A protein that holds single-stranded DNA poses a mixed chemical problem for a binder. On this one, from Moraxella, the site set aromatic and aliphatic side chains among charged and amide groups, so a nanobody had to cover greasy surface without stranding polar atoms.

Target sequence: MKMLVESINRVKRSGKSKNGNDYTIDVTEVVVKVPYDNADGFGSKFITYPYGKSDNFEKLQTLRGKLPIELDIELGSELNQYSQPVTVVNDIKLPTVKTA

Starting nanobody: QVQLVESGGGLVQAGGSLRLSCAASGNIGKLKIMGWYRQTPGSQRELVATILWYRALKAGNTNYVDSVKGRFTISGDNAKNTVYLQMSSLKPEDTAVYYCNLENFPEGSDDSDDYWGQGTQVTVSS

Every structure here was computed, and each effect on binding should be read as a prediction from those models. Numbering runs sequentially along each chain. Each variant was made from the reference, the best design up to that point, and replaced it only by improving on it.

## D111→G and D114→Y

In the binder's CDR3, D111 had no steady contact, while D114 hydrogen-bonded to target N19. For this variant, the predicted interface was weaker. No reliable pose emerged, so the lost hydrogen bond was only a possible cause.

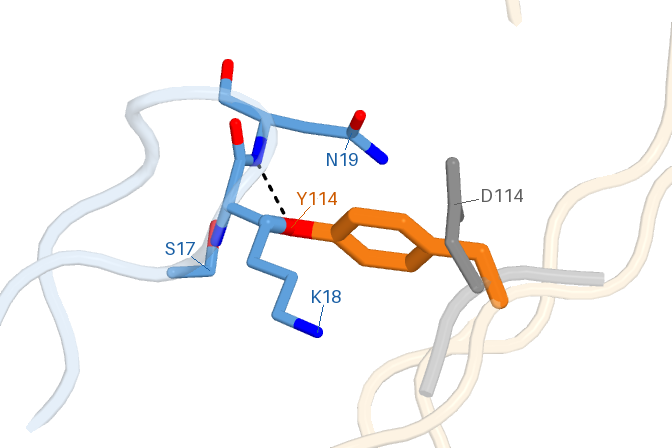
D114→Y near target S17, K18 and N19, with the old side chain gray, the new one orange and target residues blue. Each close-up shows one of several predicted models, with close polar atoms joined by dashes; only those that persist from model to model count as bonds in the text.

## I33→L and T50→H

I33 in CDR1 lay against target N21 and Y23, and T50 in CDR2 hydrogen-bonded to N21. Relative to the reference, the mutations left predicted binding about the same and were not kept. Both new residues touched N21, but the Y23 contact and the N21 hydrogen bonds from binder positions 50 and 103 disappeared. New contacts from binder F105 to target R13 and S17 may have compensated.

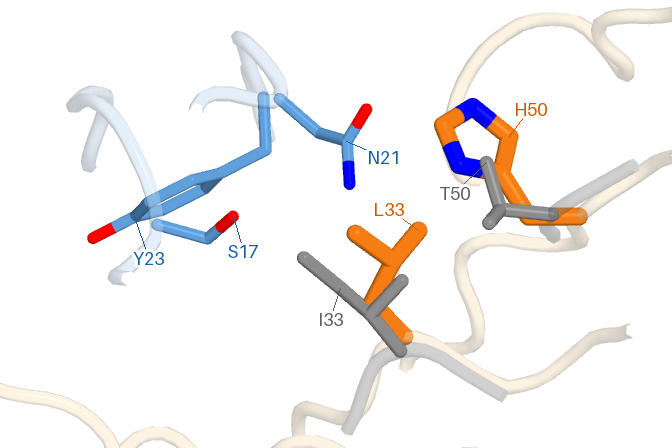
I33→L and T50→H beside target S17, N21 and Y23.

## Y54→P and R55→T

In CDR2, Y54 covered target V11 and I25 and hydrogen-bonded to E29, while R55 formed a salt bridge with E29 and touched T48. Predicted binding was diminished by these mutations. The variant could not be placed with confidence, but removing an aromatic ring and a complementary charge together was plausibly costly.

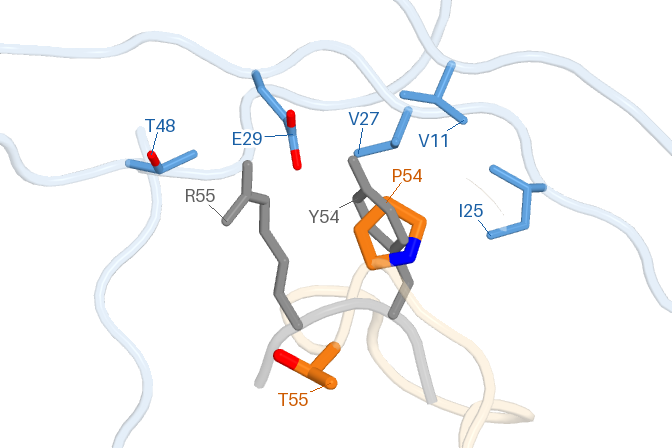
Y54→P and R55→T with target V11, I25, V27, E29 and T48.

## K58→I and S112→E

K58 in CDR2 only grazed target Q81, and the backbone of S112 in CDR3 hydrogen-bonded to target K18. With both mutations, the binder was predicted to bind more tightly, and this became the reference. I58 rested against Q81 and Y82, while E112 kept the backbone bond, added one to the K18 backbone and packed against S17 and K18. Either closer fit could have supplied the gain.

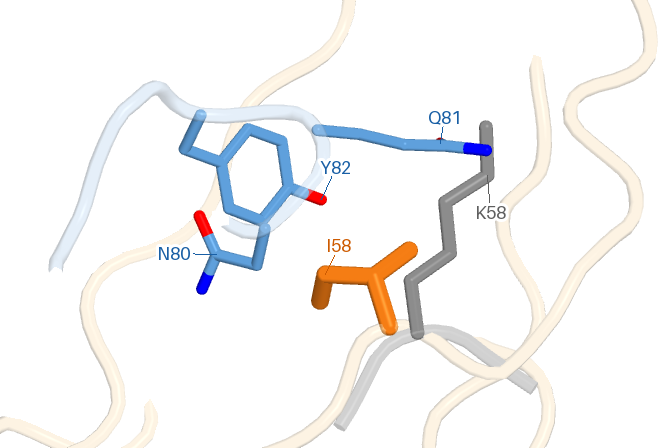
K58→I beside target N80, Q81 and Y82.

## P106→Y

P106 in CDR3 hydrogen-bonded to target R13 through its backbone. Once mutated, the binder was expected to grip about as tightly as the reference, which stayed. Y106 made the same bond, suggesting that the side chain mattered little.

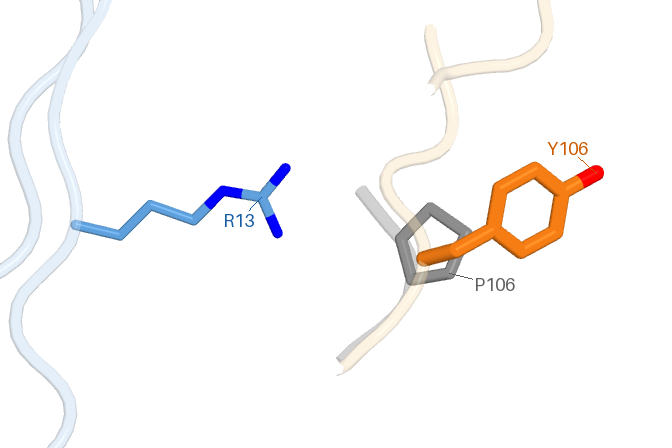
P106→Y beside target R13.

## L31→N

L31 in CDR1 packed against target I25. The mutation impaired modelled binding. N31 found no lasting partner, and although binder N61 and N63 gained bonds to the target backbone, several CDR3 contacts were lost. A polar amide was probably a poor substitute for leucine beside a hydrocarbon side chain.

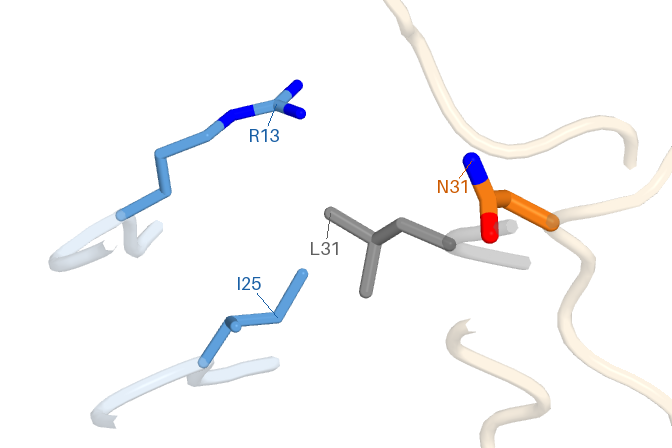
L31→N with target R13 and I25.

## W53→L and A56→T

In CDR2, W53 now had no steady contact, and A56 merely brushed target N80 and V86. The variant's interface was predicted to bind better, making it the reference. L53 scarcely reached target Y82, but T56 hydrogen-bonded to E29 and packed against E29 and P50. Binder L57 moved onto target I25, and I58 formed a backbone-to-backbone bond with Q81. Threonine's hydroxyl and methyl seemed suited to this mixed patch, though the pair left the credit undivided.

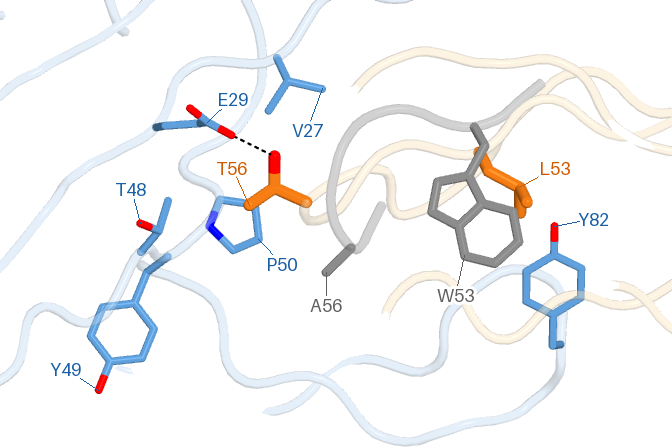
A56→T and W53→L near target E29, P50 and Y82, with the old binder laid onto the new pose.

## I51→T

I51 in CDR2 lay against target Y82. Relative to the reference, the mutation made the computed interaction stronger, and it was carried forward. T51 kept that packing and added hydrogen bonds to target Q81 and Y82. Threonine retained isoleucine's branched shape while offering a hydroxyl, which probably suited this polar loop.

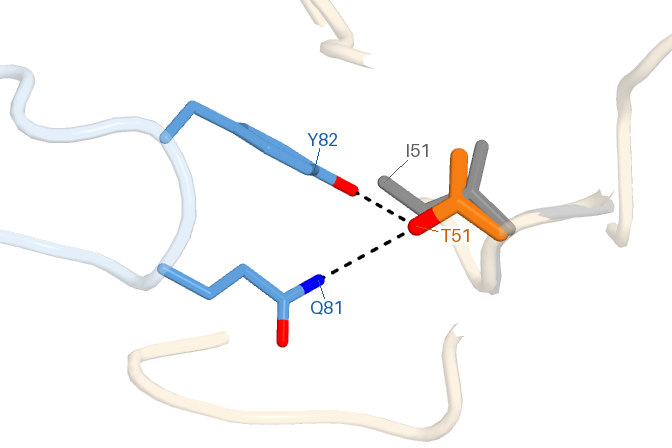
I51→T beside target Q81 and Y82.

## T56→A

T56 hydrogen-bonded to target E29 and touched P50. Reversing that earlier mutation diminished predicted binding. A56 held no steady contact, and the neighboring L57–I25 and I58–Q81 contacts from binder to target vanished. Threonine thus mattered in its own right, perhaps by positioning the loop as well as binding E29.

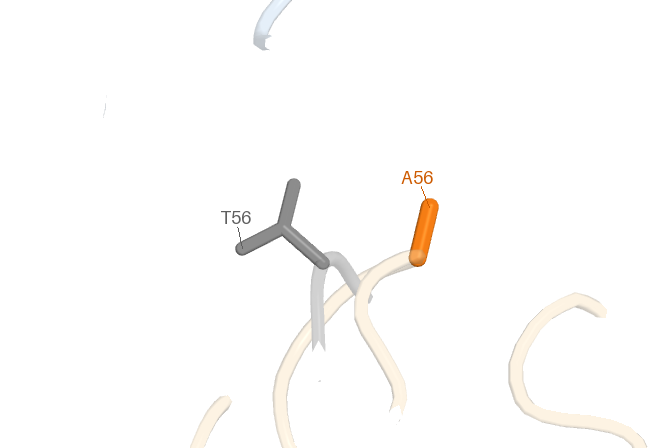
T56→A with the old binder laid onto the new pose and no target residue close enough to draw.

## L31→Y and L52→Y

L31 touched target I25, while L52 in CDR2 packed against target Y23 and hydrogen-bonded through its backbone to Y82. With both tyrosines, the binder was predicted to bind far more loosely. Y31 reached target V11, I25, V27 and E29, and Y52 bonded to the backbone of D22 and Y23. However, binder Y54 lost packing against V11 and E29, and T56 lost its E29 bond. The larger rings may have displaced better contacts than they made.

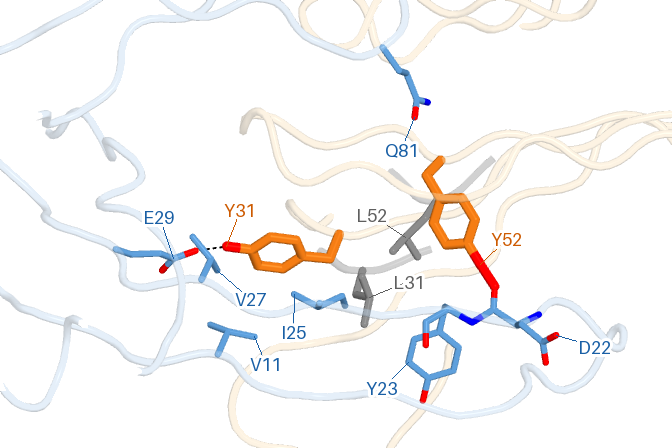
L31→Y and L52→Y among target V11, D22, Y23, I25, V27 and E29.

## T51→G and I58→T

T51 hydrogen-bonded to target Q81 and Y82, while I58 now covered P50 and V86 and bonded to the Q81 backbone. Once both were mutated, the expected grip was looser than the reference's. G51 hardly reached Y82, and T58 retained only V86. Either loss could have explained the decline.

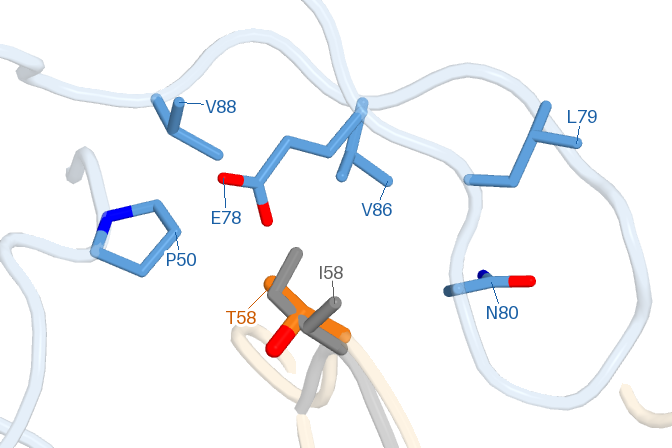
I58→T near target P50, N80, V86 and V88.

## T51→W and R55→V

T51 engaged target Q81 and Y82, and R55 paired with target E29. These mutations greatly impaired predicted binding. W51 still packed against and bonded to Y82 but missed Q81, while V55 had no steady partner. Losing the salt bridge probably hurt, and tryptophan's bulk may have added to the cost.

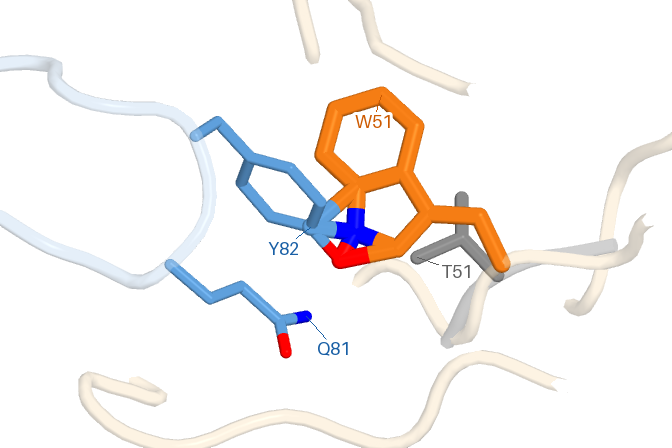
T51→W beside target Q81 and Y82.

## I58→K and E103→N

I58 contacted target P50, V86 and Q81, while E103 in CDR3 hydrogen-bonded to target S17, N21 and the backbone of K18 and N19. The variant's modelled interface was far weaker. K58 traded its contacts for a salt bridge with target E78, and N103 bonded only to S17 and N19. The new charge pair apparently could not repay the lost packing and hydrogen bonds.

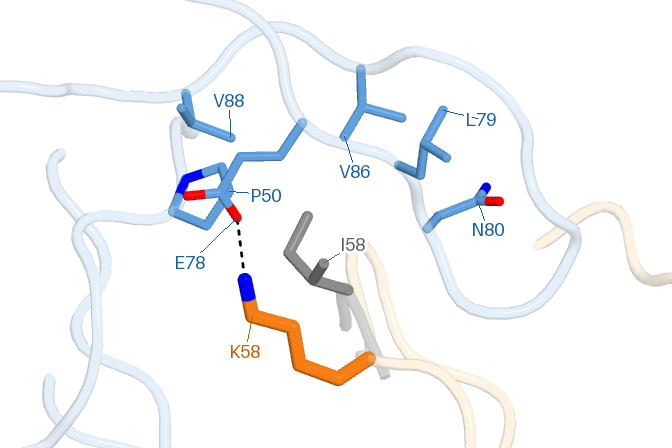
I58→K near target P50, E78 and V86.

## R55→V and L57→I

R55 formed its salt bridge with target E29, and L57 rested on target I25. Relative to the reference, the predicted interaction was weaker. V55 only skimmed E29, and I57 left I25 for faint contact with N80 and Q81. Every variant lacking R55 had fared worse, which implicated the arginine, although each carried a second mutation.

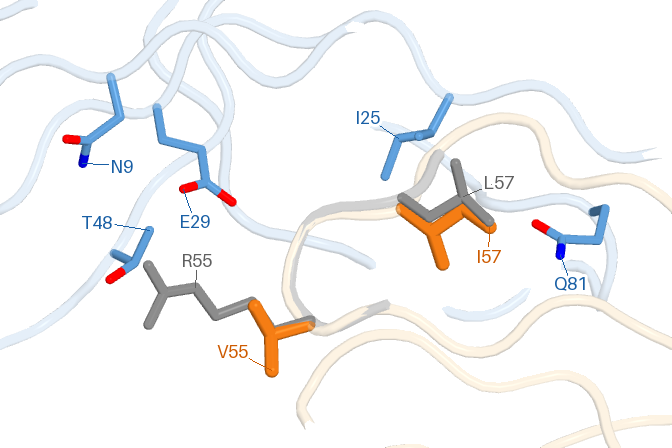
R55→V and L57→I with target I25, E29, T48 and Q81.

## I58→P

I58 packed against target P50 and V86 and shared a backbone hydrogen bond with Q81. Computed binding was diminished by this mutation. P58 touched only target N80, and binder L57 lost I25. Proline restricts the backbone and lacks an amide hydrogen, so it may have disturbed both packing and bonding.

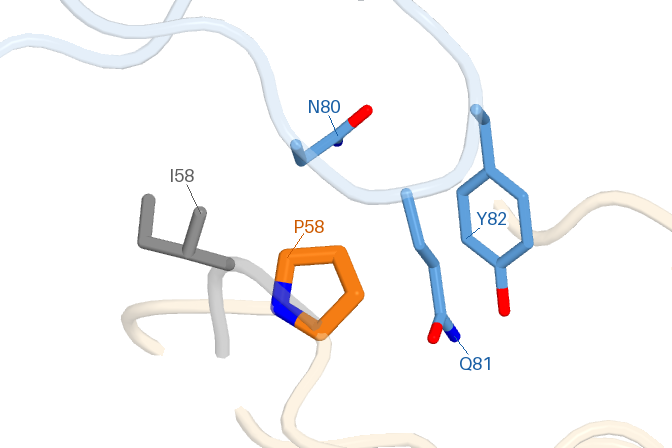
I58→P near target N80, Q81 and Y82, with the old binder laid onto the new pose.

## L52→Y and F105→L

L52 contacted target Y23 and Y82, while F105 in CDR3 spanned target R13, S17 and Y23. With these mutations, the binder was predicted to bind much more loosely. L105 kept only Y23. Y52 bonded to the backbone of D22 and Y23 and reached I25, which binder Y54 lost, and T56 again left target E29. That repeated loss suggested that Y52 disturbed CDR2, though it was never tested alone.

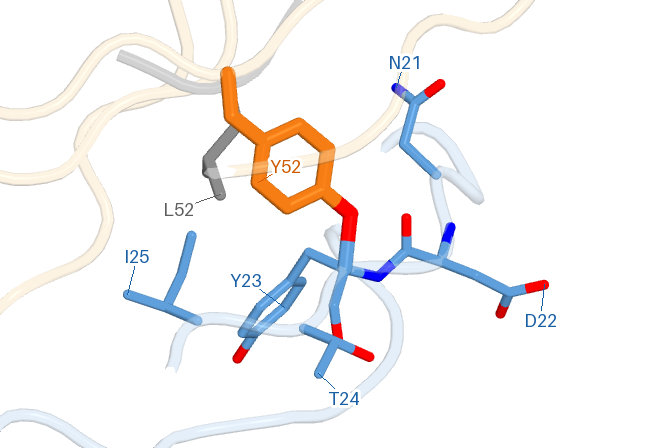
L52→Y among target N21, D22, Y23, T24 and I25.

## What the target favored

The best design carried I51→T, W53→L, A56→T, K58→I and S112→E. It was predicted to bind far better than the starting nanobody, with moderate confidence in the modelled interface.

Final sequence: QVQLVESGGGLVQAGGSLRLSCAASGNIGKLKIMGWYRQTPGSQRELVATTLLYRTLIAGNTNYVDSVKGRFTISGDNAKNTVYLQMSSLKPEDTAVYYCNLENFPEGSDDEDDYWGQGTQVTVSS

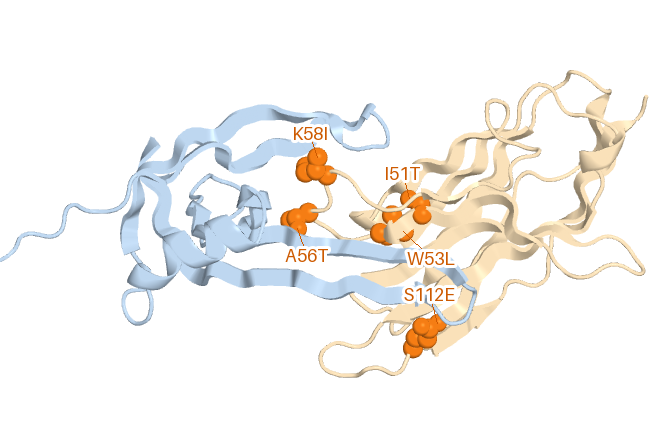
The final complex, with the target pale blue, the binder pale orange and side chains that differ from the start as orange spheres.

The predictions favored small hydroxyl-bearing side chains where packing and hydrogen bonding could be combined: binder T51 at target Q81 and Y82, and binder T56 at target E29 and P50. They also favored aliphatic cover, from binder L31 on target I25 and binder I58 on target P50 and V86.

With less certainty, because the mutations came in pairs, they supported keeping binder Y54 and R55 around target E29, L52 and the aromatic F105 against target Y23, L57 against target I25, and the acidic E103 along target S17 to N21. Binder position 106 tolerated tyrosine as well as proline.

The predictions argued against asparagine at binder position 31, alanine at 56 and proline at 58, and more tentatively against large rings at 31, 51 and 52 or the loss of positive charge at 55. New contacts were a poor bargain when they came at the expense of those already holding CDR2 against the target.